# Fitting a minibinder to a LAGLIDADG homing endonuclease protein

The surface covered by this binder combined an exposed β-strand, hydrophobic side chains on neighbouring helices, and several polar loops. It belonged to a homing endonuclease LAGLIDADG domain-containing protein from the Microgenomates group, and the sequence used may represent a single domain.

Target sequence: MNESNTRNTGGTDVYKIALELIGRDFLSDSYVISRSKYDISYIKRPSLKHILTILKPILYNKKMKEGVVISSENIIRQKELIYIIFGNTKRRAYQIEKEMTRLLEN

Starting minibinder, 63 residues: MKFKKPKKGSKVTAVAIKEGDEPKVYLASIDEEDGEVYFYPVSEDEVIDVDDPDEFYKKILNQ

Folding the sequences together gives this model.
Amino acid sequence: MNESNTRNTGGTDVYKIALELIGRDFLSDSYVISRSKYDISYIKRPSLKHILTILKPILYNKKMKEGVVISSENIIRQKELIYIIFGNTKRRAYQIEKEMTRLLEN
Amino acid sequence: MKFKKPKKGSKVTAVAIKEGDEPKVYLASIDEEDGEVYFYPVSEDEVIDVDDPDEFYKKILNQ
């Protein structure tokens, strides 16, 4: 049970990295959303530190097995966010993505 | 998770998760020789102190 709407060279590496970070044995227990070109140009001076501060409440939590994994790639030079969301259900994954965008845009 | 300090010139990215209430940040790379993913933990303070990821990576890797 898996959803991905991206095919790209950078996104493939980040997805593989995220799977190794969280562990592969529970993929069947998760719904996955992967985005590689989420525009954050509305943030004036983006940095990994800034993004992590904003997104701390929803970062992937190994105890809950849900949340967002963030990659630093492209934040400063491209003003794009690469992220992977793991949710226990499809509904939860999309709820987490909605909360992420709300946090980033407010 | 496999741990190894990245070699100078390696492509790396910082990835973050939360363990308990604390963010954990790792520099991640894929080793060109064996194709495996390796992680190198960095402190949140190290990440927080760098405004430019390229300069941050140079500081960590330029050893």

All structures and changes in binding described here came from computation, and none was measured.

In the starting model, binder strand 2 paired with the target backbone at I70 and S72, while strands 3 and 4 covered the target helix bearing I17 and L21. Each variant was compared with the working design, meaning the best one up to that point.

## 1. E44L

Binder E44, in helix 1, had no stable contact with the target. The E44L variant was predicted to keep about the affinity of the working design and was not retained. The leucine rested against target K49, while a salt bridge between binder K11 and target E73 disappeared, so gain and loss may have cancelled.

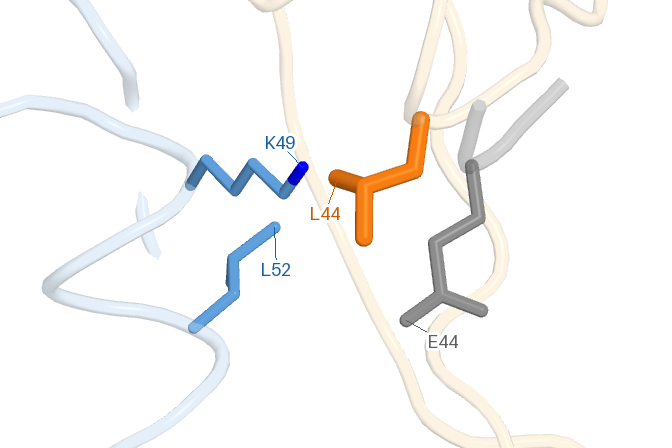
E44L near target K49 and L52, with the old side chain gray, the new one orange and target residues blue. Dashes in these pictures mark polar contacts in a single prediction; the discussion ignores those that don't recur across predictions.

## 2. A16V

Binder A16, in strand 2, lay against target L52 and shared a backbone hydrogen bond with I70. Modelling A16V suggested poorer binding, so alanine stayed. Valine kept both contacts and reached target L48, but binder K18 lost its hydrogen bond to the backbone of target P57, and binder E36 approached the like-charged target E20. The branched side chain probably needed enough extra room to shift the binder.

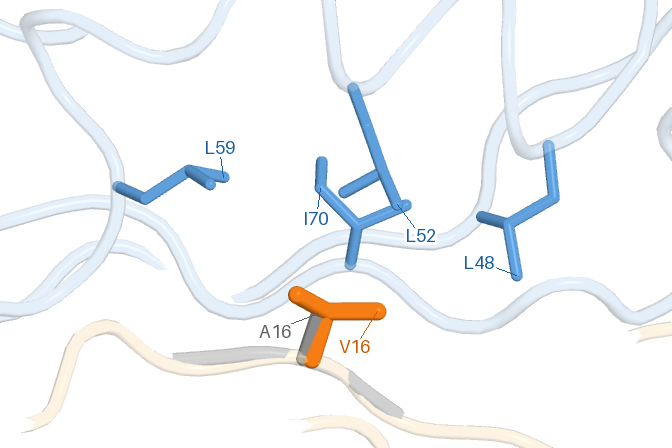
A16V with target L48, L52, L59 and I70.

## 3. T13Q, I17D and E19W

All three substitutions fell in binder strand 2. T13 hydrogen-bonded to target S71, S72 and the E73 backbone; I17 contacted target L21, Y60 and K62; and E19 grazed target K62. There was reason to expect much weaker binding from this variant, which was discarded. It could not be placed reliably on the target. Burying aspartate at a largely hydrophobic site was a plausible cause, although no substitution was tested alone.

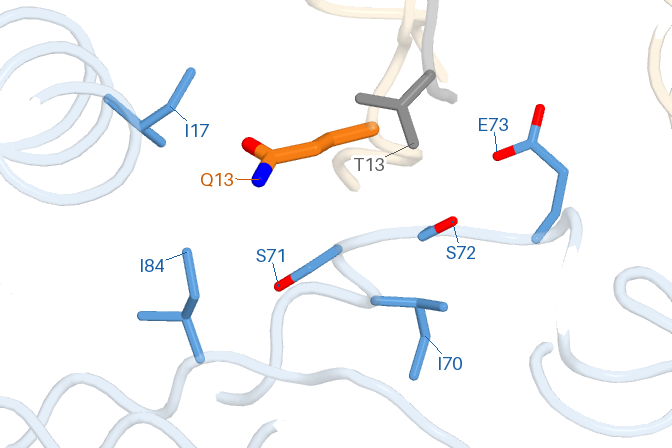
T13Q with target I17, I70, S71, S72, E73 and I84.

## 4. F39W

Binder F39, in strand 4, covered target I17, E20 and L21. In the prediction, F39W rendered the binder less potent, and phenylalanine was kept. Tryptophan hydrogen-bonded to target E20 and still touched L21, but left I17; binder V15 also lost contact with target S71. The larger ring apparently fitted this helix less well, despite its added hydrogen bond.

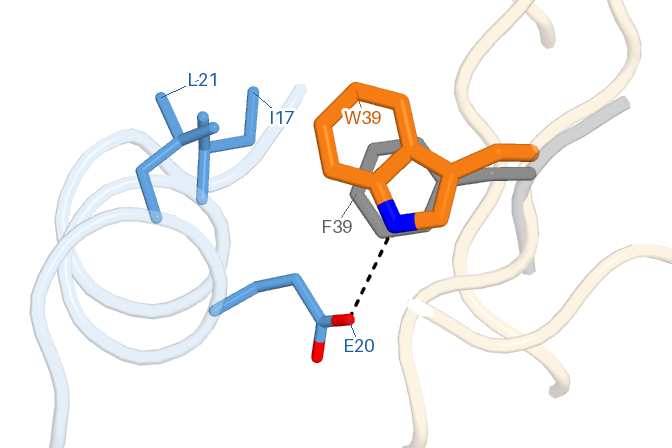
F39W with target I17, E20 and L21.

## 5. A14S

Binder A14, in strand 2, used its backbone to hydrogen-bond to both the backbone and side chain of target S72. The A14S variant was expected to hold roughly the same affinity and was not adopted. Serine preserved only the bond between backbones. That pairing was probably the main role of the position, and either small residue could supply it.

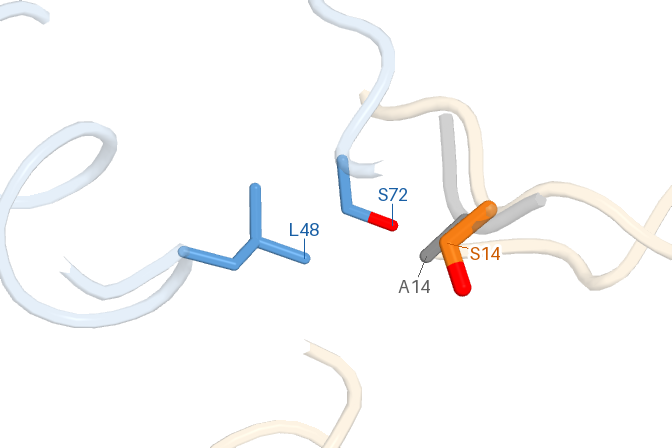
A14S with target L48 and S72.

## 6. I17P, A28P and I30A

Binder I17 sat against target L21, Y60 and K62, while A28 and I30, in binder strand 3, touched target I17 and D13 respectively. Calculations on the three substitutions suggested far poorer binding, and they were dropped. No dependable bound arrangement emerged. Proline lacks the amide hydrogen used in strand pairing, so two prolines may have disrupted the sheet, though the shortening of I30 could also have contributed.

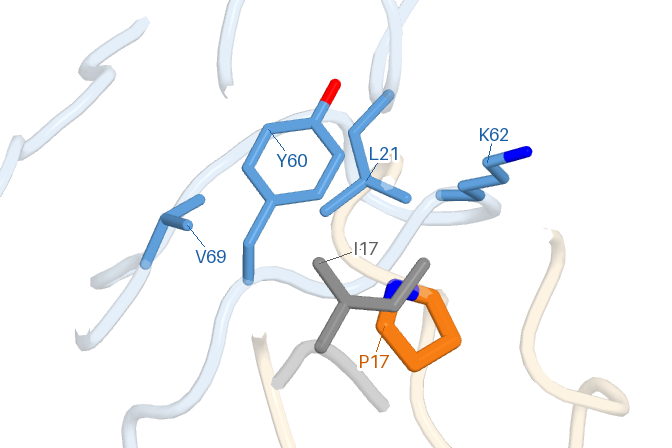
I17P, with the variant laid onto the earlier design's pose, beside target L21, Y60, K62 and V69.

## 7. T13H

Binder T13 made hydrogen bonds to target S71, S72 and the backbone of E73. There was reason to expect that T13H left binding about as strong as before, so threonine remained. Histidine exchanged those bonds for packing against target I17 and E73, which seemed to compensate.

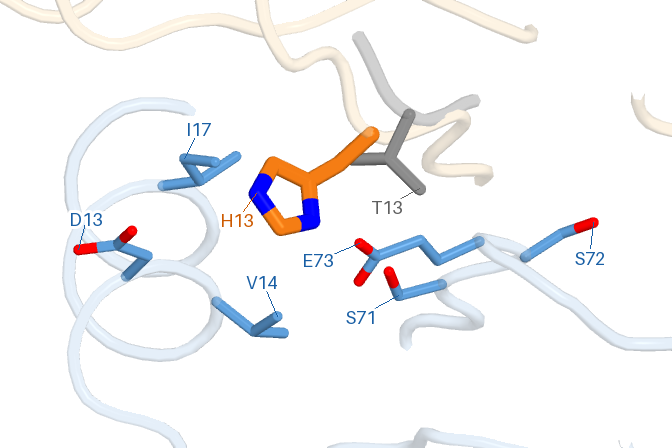
T13H with target D13, V14, I17, S71, S72 and E73.

## 8. M1P, I48E and P53L

The binder's N-terminal M1 touched target L21, I48 in helix 1 brushed target K49, and P53 in helix 2 rested on target I76. Together the substitutions rendered the binder more potent in the prediction, and all three entered the working design.

The new residues made only glancing contacts: P1 with target E20 and L21, E48 with target K49, and L53 with target S72 and E73. Binder I17 traded target K62 for V69, and binder P23 gained target L52. These contacts did not clearly explain the improvement, and no single substitution could be credited.

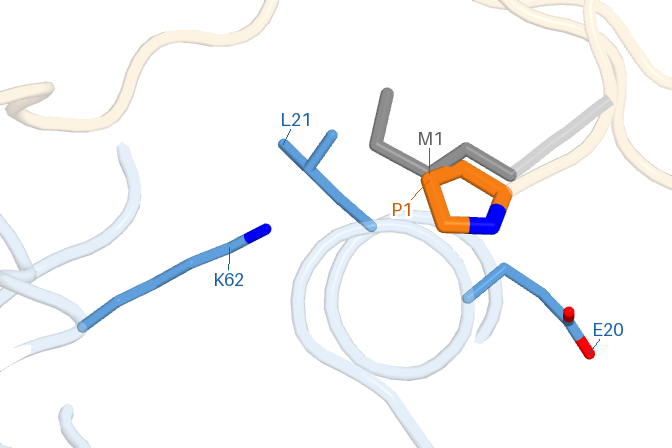
M1P with target E20, L21 and K62.

## 9. Y57L

Binder Y57, in helix 2, had initially hydrogen-bonded to target S72 but by now had no persistent contact. The Y57L variant was predicted to gain affinity and became the working design. Leucine made no lasting contact either. However, binder E48 formed a salt bridge with target K49 and binder V50 met target L48, while the bridge from binder K11 to target E73 was lost. The benefit was probably indirect, perhaps through repacking of the binder's helices.

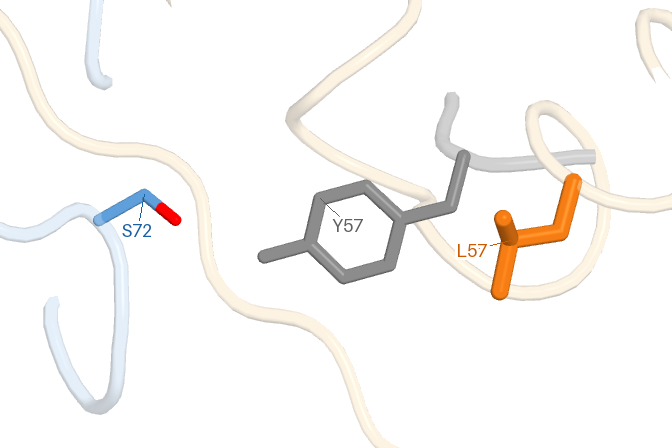
Y57L with target S72.

## 10. A16S

Binder A16 still touched target L52 and paired with the I70 backbone. Modelling A16S suggested better binding, and the substitution was carried forward.

Serine kept both contacts. Elsewhere, binder T13 bonded to the backbone of target S72, binder K18 reached target N61, and binder D51 formed a backbone hydrogen bond with target I75. Binder A14 lost its bond to the target S72 side chain, and binder V50 left target L48. Serine may have been small enough to fit where valine had not, while subtly reseating the binder.

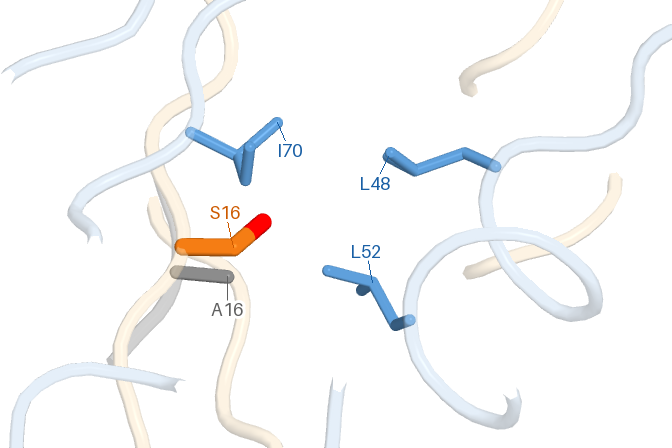
A16S with target L48, L52 and I70.

## 11. V12R, D51I and D54Q

Binder V12, in a loop, skimmed target E73. D51, in helix 1, contacted target S47 and I76 and hydrogen-bonded to the backbones of L48 and I75, while D54, in helix 2, formed a salt bridge with target R77. There was reason to expect far weaker binding from the combination, and it was rejected. None of the new residues held a steady contact. Losing both aspartates probably released this end of the interface, although the individual effects could not be separated.

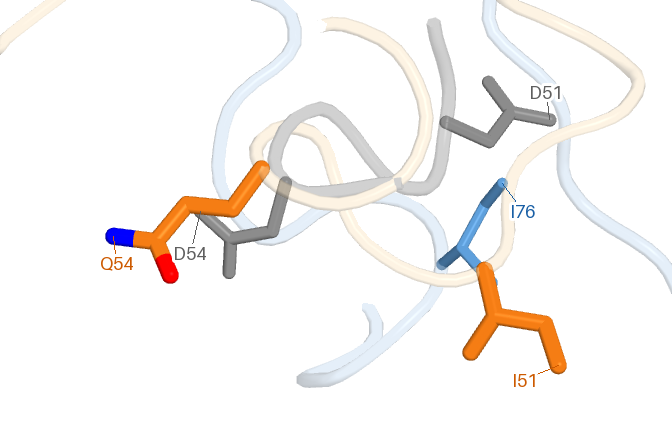
D51I and D54Q near target I76, with the old binder laid onto the new pose.

## 12. L53K

Binder L53, in helix 2, had by now settled against target E73. L53K rendered the binder much less potent in the prediction, so leucine stayed. Despite its opposite charge, lysine scarcely reached E73 and formed no salt bridge. Binder K18 and G20 lost target N61, and binder T13 lost its bond to the target S72 backbone. Leucine's nonpolar bulk may have supported the wider fit in a way that lysine could not.

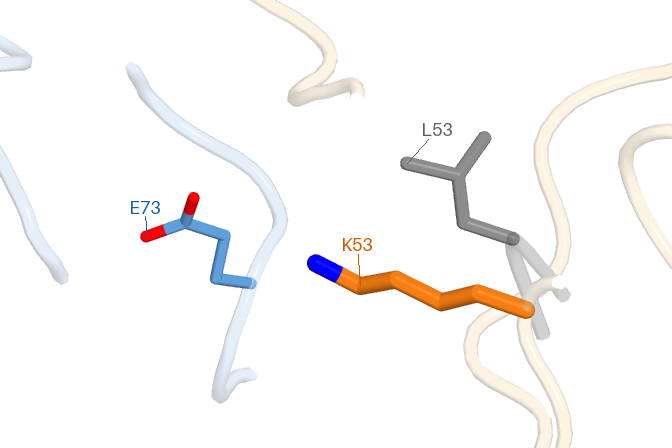
L53K near target E73, with the old binder laid onto the new pose.

## 13. S16M

Binder S16 lay beside target L52, with its backbone bonded to I70. The S16M variant was predicted to lose a great deal of affinity and was set aside. Methionine contacted target L48, L52, L59 and I70, yet binder D21 and E22 lost their bonds to target K56, and binder P23 left target L59. As with valine, extra bulk seemed to add local packing at the expense of the surrounding interface.

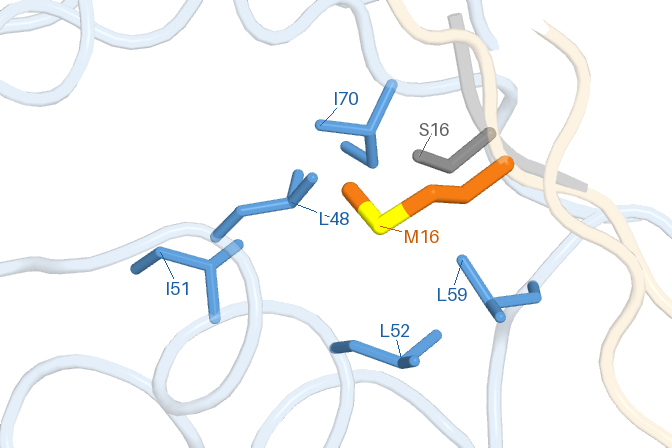
S16M with target L48, I51, L52, L59 and I70.

## 14. A28W

Binder A28, in strand 3, touched target I17. Calculations on A28W suggested poorer binding, and alanine was retained. Tryptophan reached target D13 as well as I17, but binder T13, I17 and K18 lost contacts with target S72, Y60 and N61 respectively. The large ring probably acted as a wedge that disturbed the neighbouring strand.

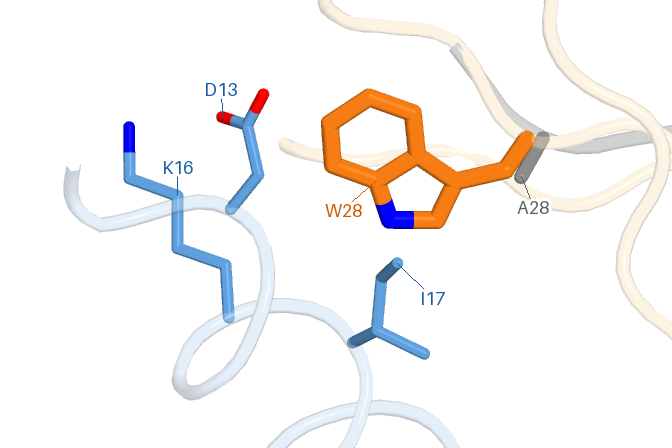
A28W with target D13, K16 and I17.

## 15. I17F, K18V and D52N

In binder strand 2, I17 contacted target L21, Y60 and V69, and K18 touched target L59 and N61 while bonding to the K56 and Y60 backbones. Binder loop residue D52 hydrogen-bonded to target N74 and formed a salt bridge with R77. There was reason to expect weaker binding from this variant, and it was not kept.

Each new residue lost one target partner: F17 lost V69, V18 lost K56, and N52 lost R77. Valine has no side-chain donor and asparagine no charge, which accounted for the latter two losses, but any of the three could have mattered.

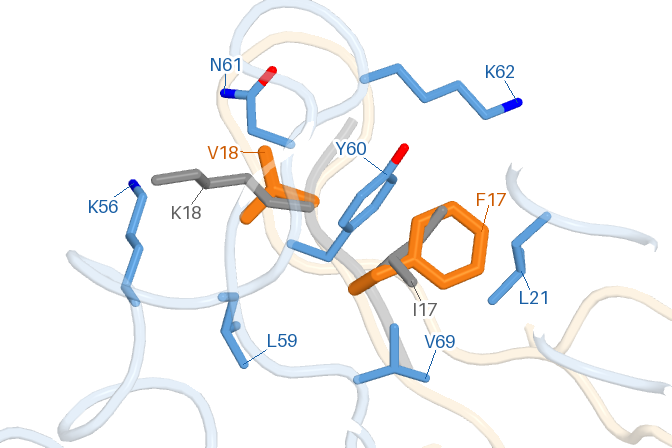
K18V and I17F with target L21, K56, L59, Y60, N61, K62 and V69.

## 16. K11M, E48F and L53R

Binder loop residue K11 lightly touched target E73, binder E48 formed a salt bridge with target K49, and binder L53 leaned on target E73. Modelling the set suggested far poorer binding, and it was discarded. M11 and F48 had no stable contacts, R53 only grazed E73, and binder K18 and G20 again lost target N61. The resemblance to L53K made arginine a likely contributor, without isolating it.

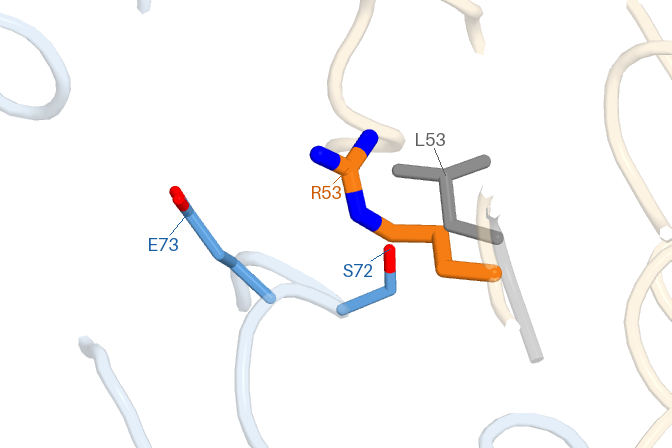
L53R with target S72 and E73.

## 17. E48K

Binder E48, in helix 1, lay along target K49 and paired with its charge. In the prediction, E48K rendered the binder neither clearly more nor less potent, so glutamate remained. Lysine made no sustained contact. The salt bridge therefore seemed to contribute little, as is common for exposed charges.

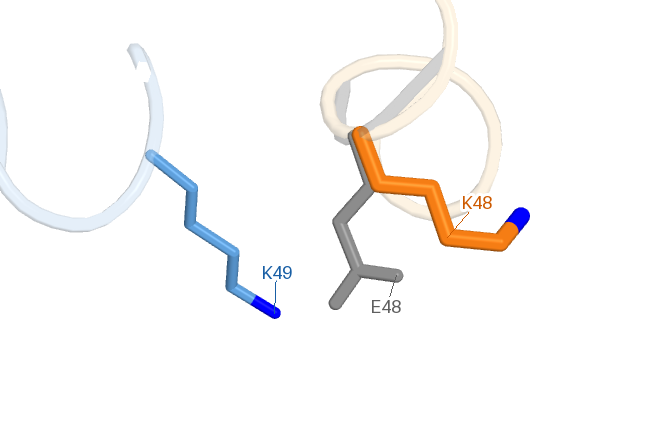
E48K with target K49.

## The final design and what the target favored

The best design arose in variant 10 and carried M1P, A16S, I48E, P53L and Y57L. It was predicted to bind far better than the starting design, with a confidently modelled interface.

Final sequence: PKFKKPKKGSKVTAVSIKEGDEPKVYLASIDEEDGEVYFYPVSEDEVEDVDDLDEFLKKILNQ

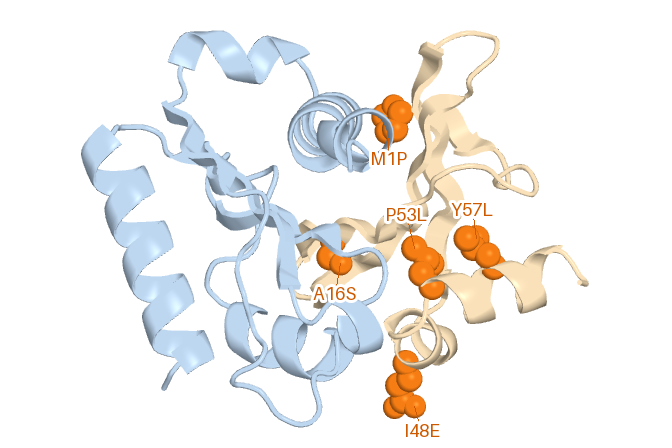
The final complex, with the target pale blue, the binder pale orange and side chains that differ from the start as orange spheres.

The predictions favored an interface built on binder strand 2, with positions 14, 16 and 18 paired to the backbones of target S72, I70 and Y60. Position 16 needed a small side chain, serine being the best tried, whereas 13 tolerated histidine and 14 serine. Against the target helix bearing I17 and L21, alanine at binder position 28 and phenylalanine at 39 both outperformed tryptophan.

In helix 2, the predictions preferred leucine to lysine at 53 and to tyrosine at 57. Combined substitutions gave less direct support for keeping the binder's hydrophobic I17, hydrogen-bonding K18, and aspartates at 51, 52 and 54, the last two pairing with target R77.

The changes to avoid, on these predictions, were extra bulk at 16, 28 or 39, positive charge at 53, and probably proline or buried charge in the contacting strands. Added contacts at one residue tended to be disfavored when they displaced others across the interface.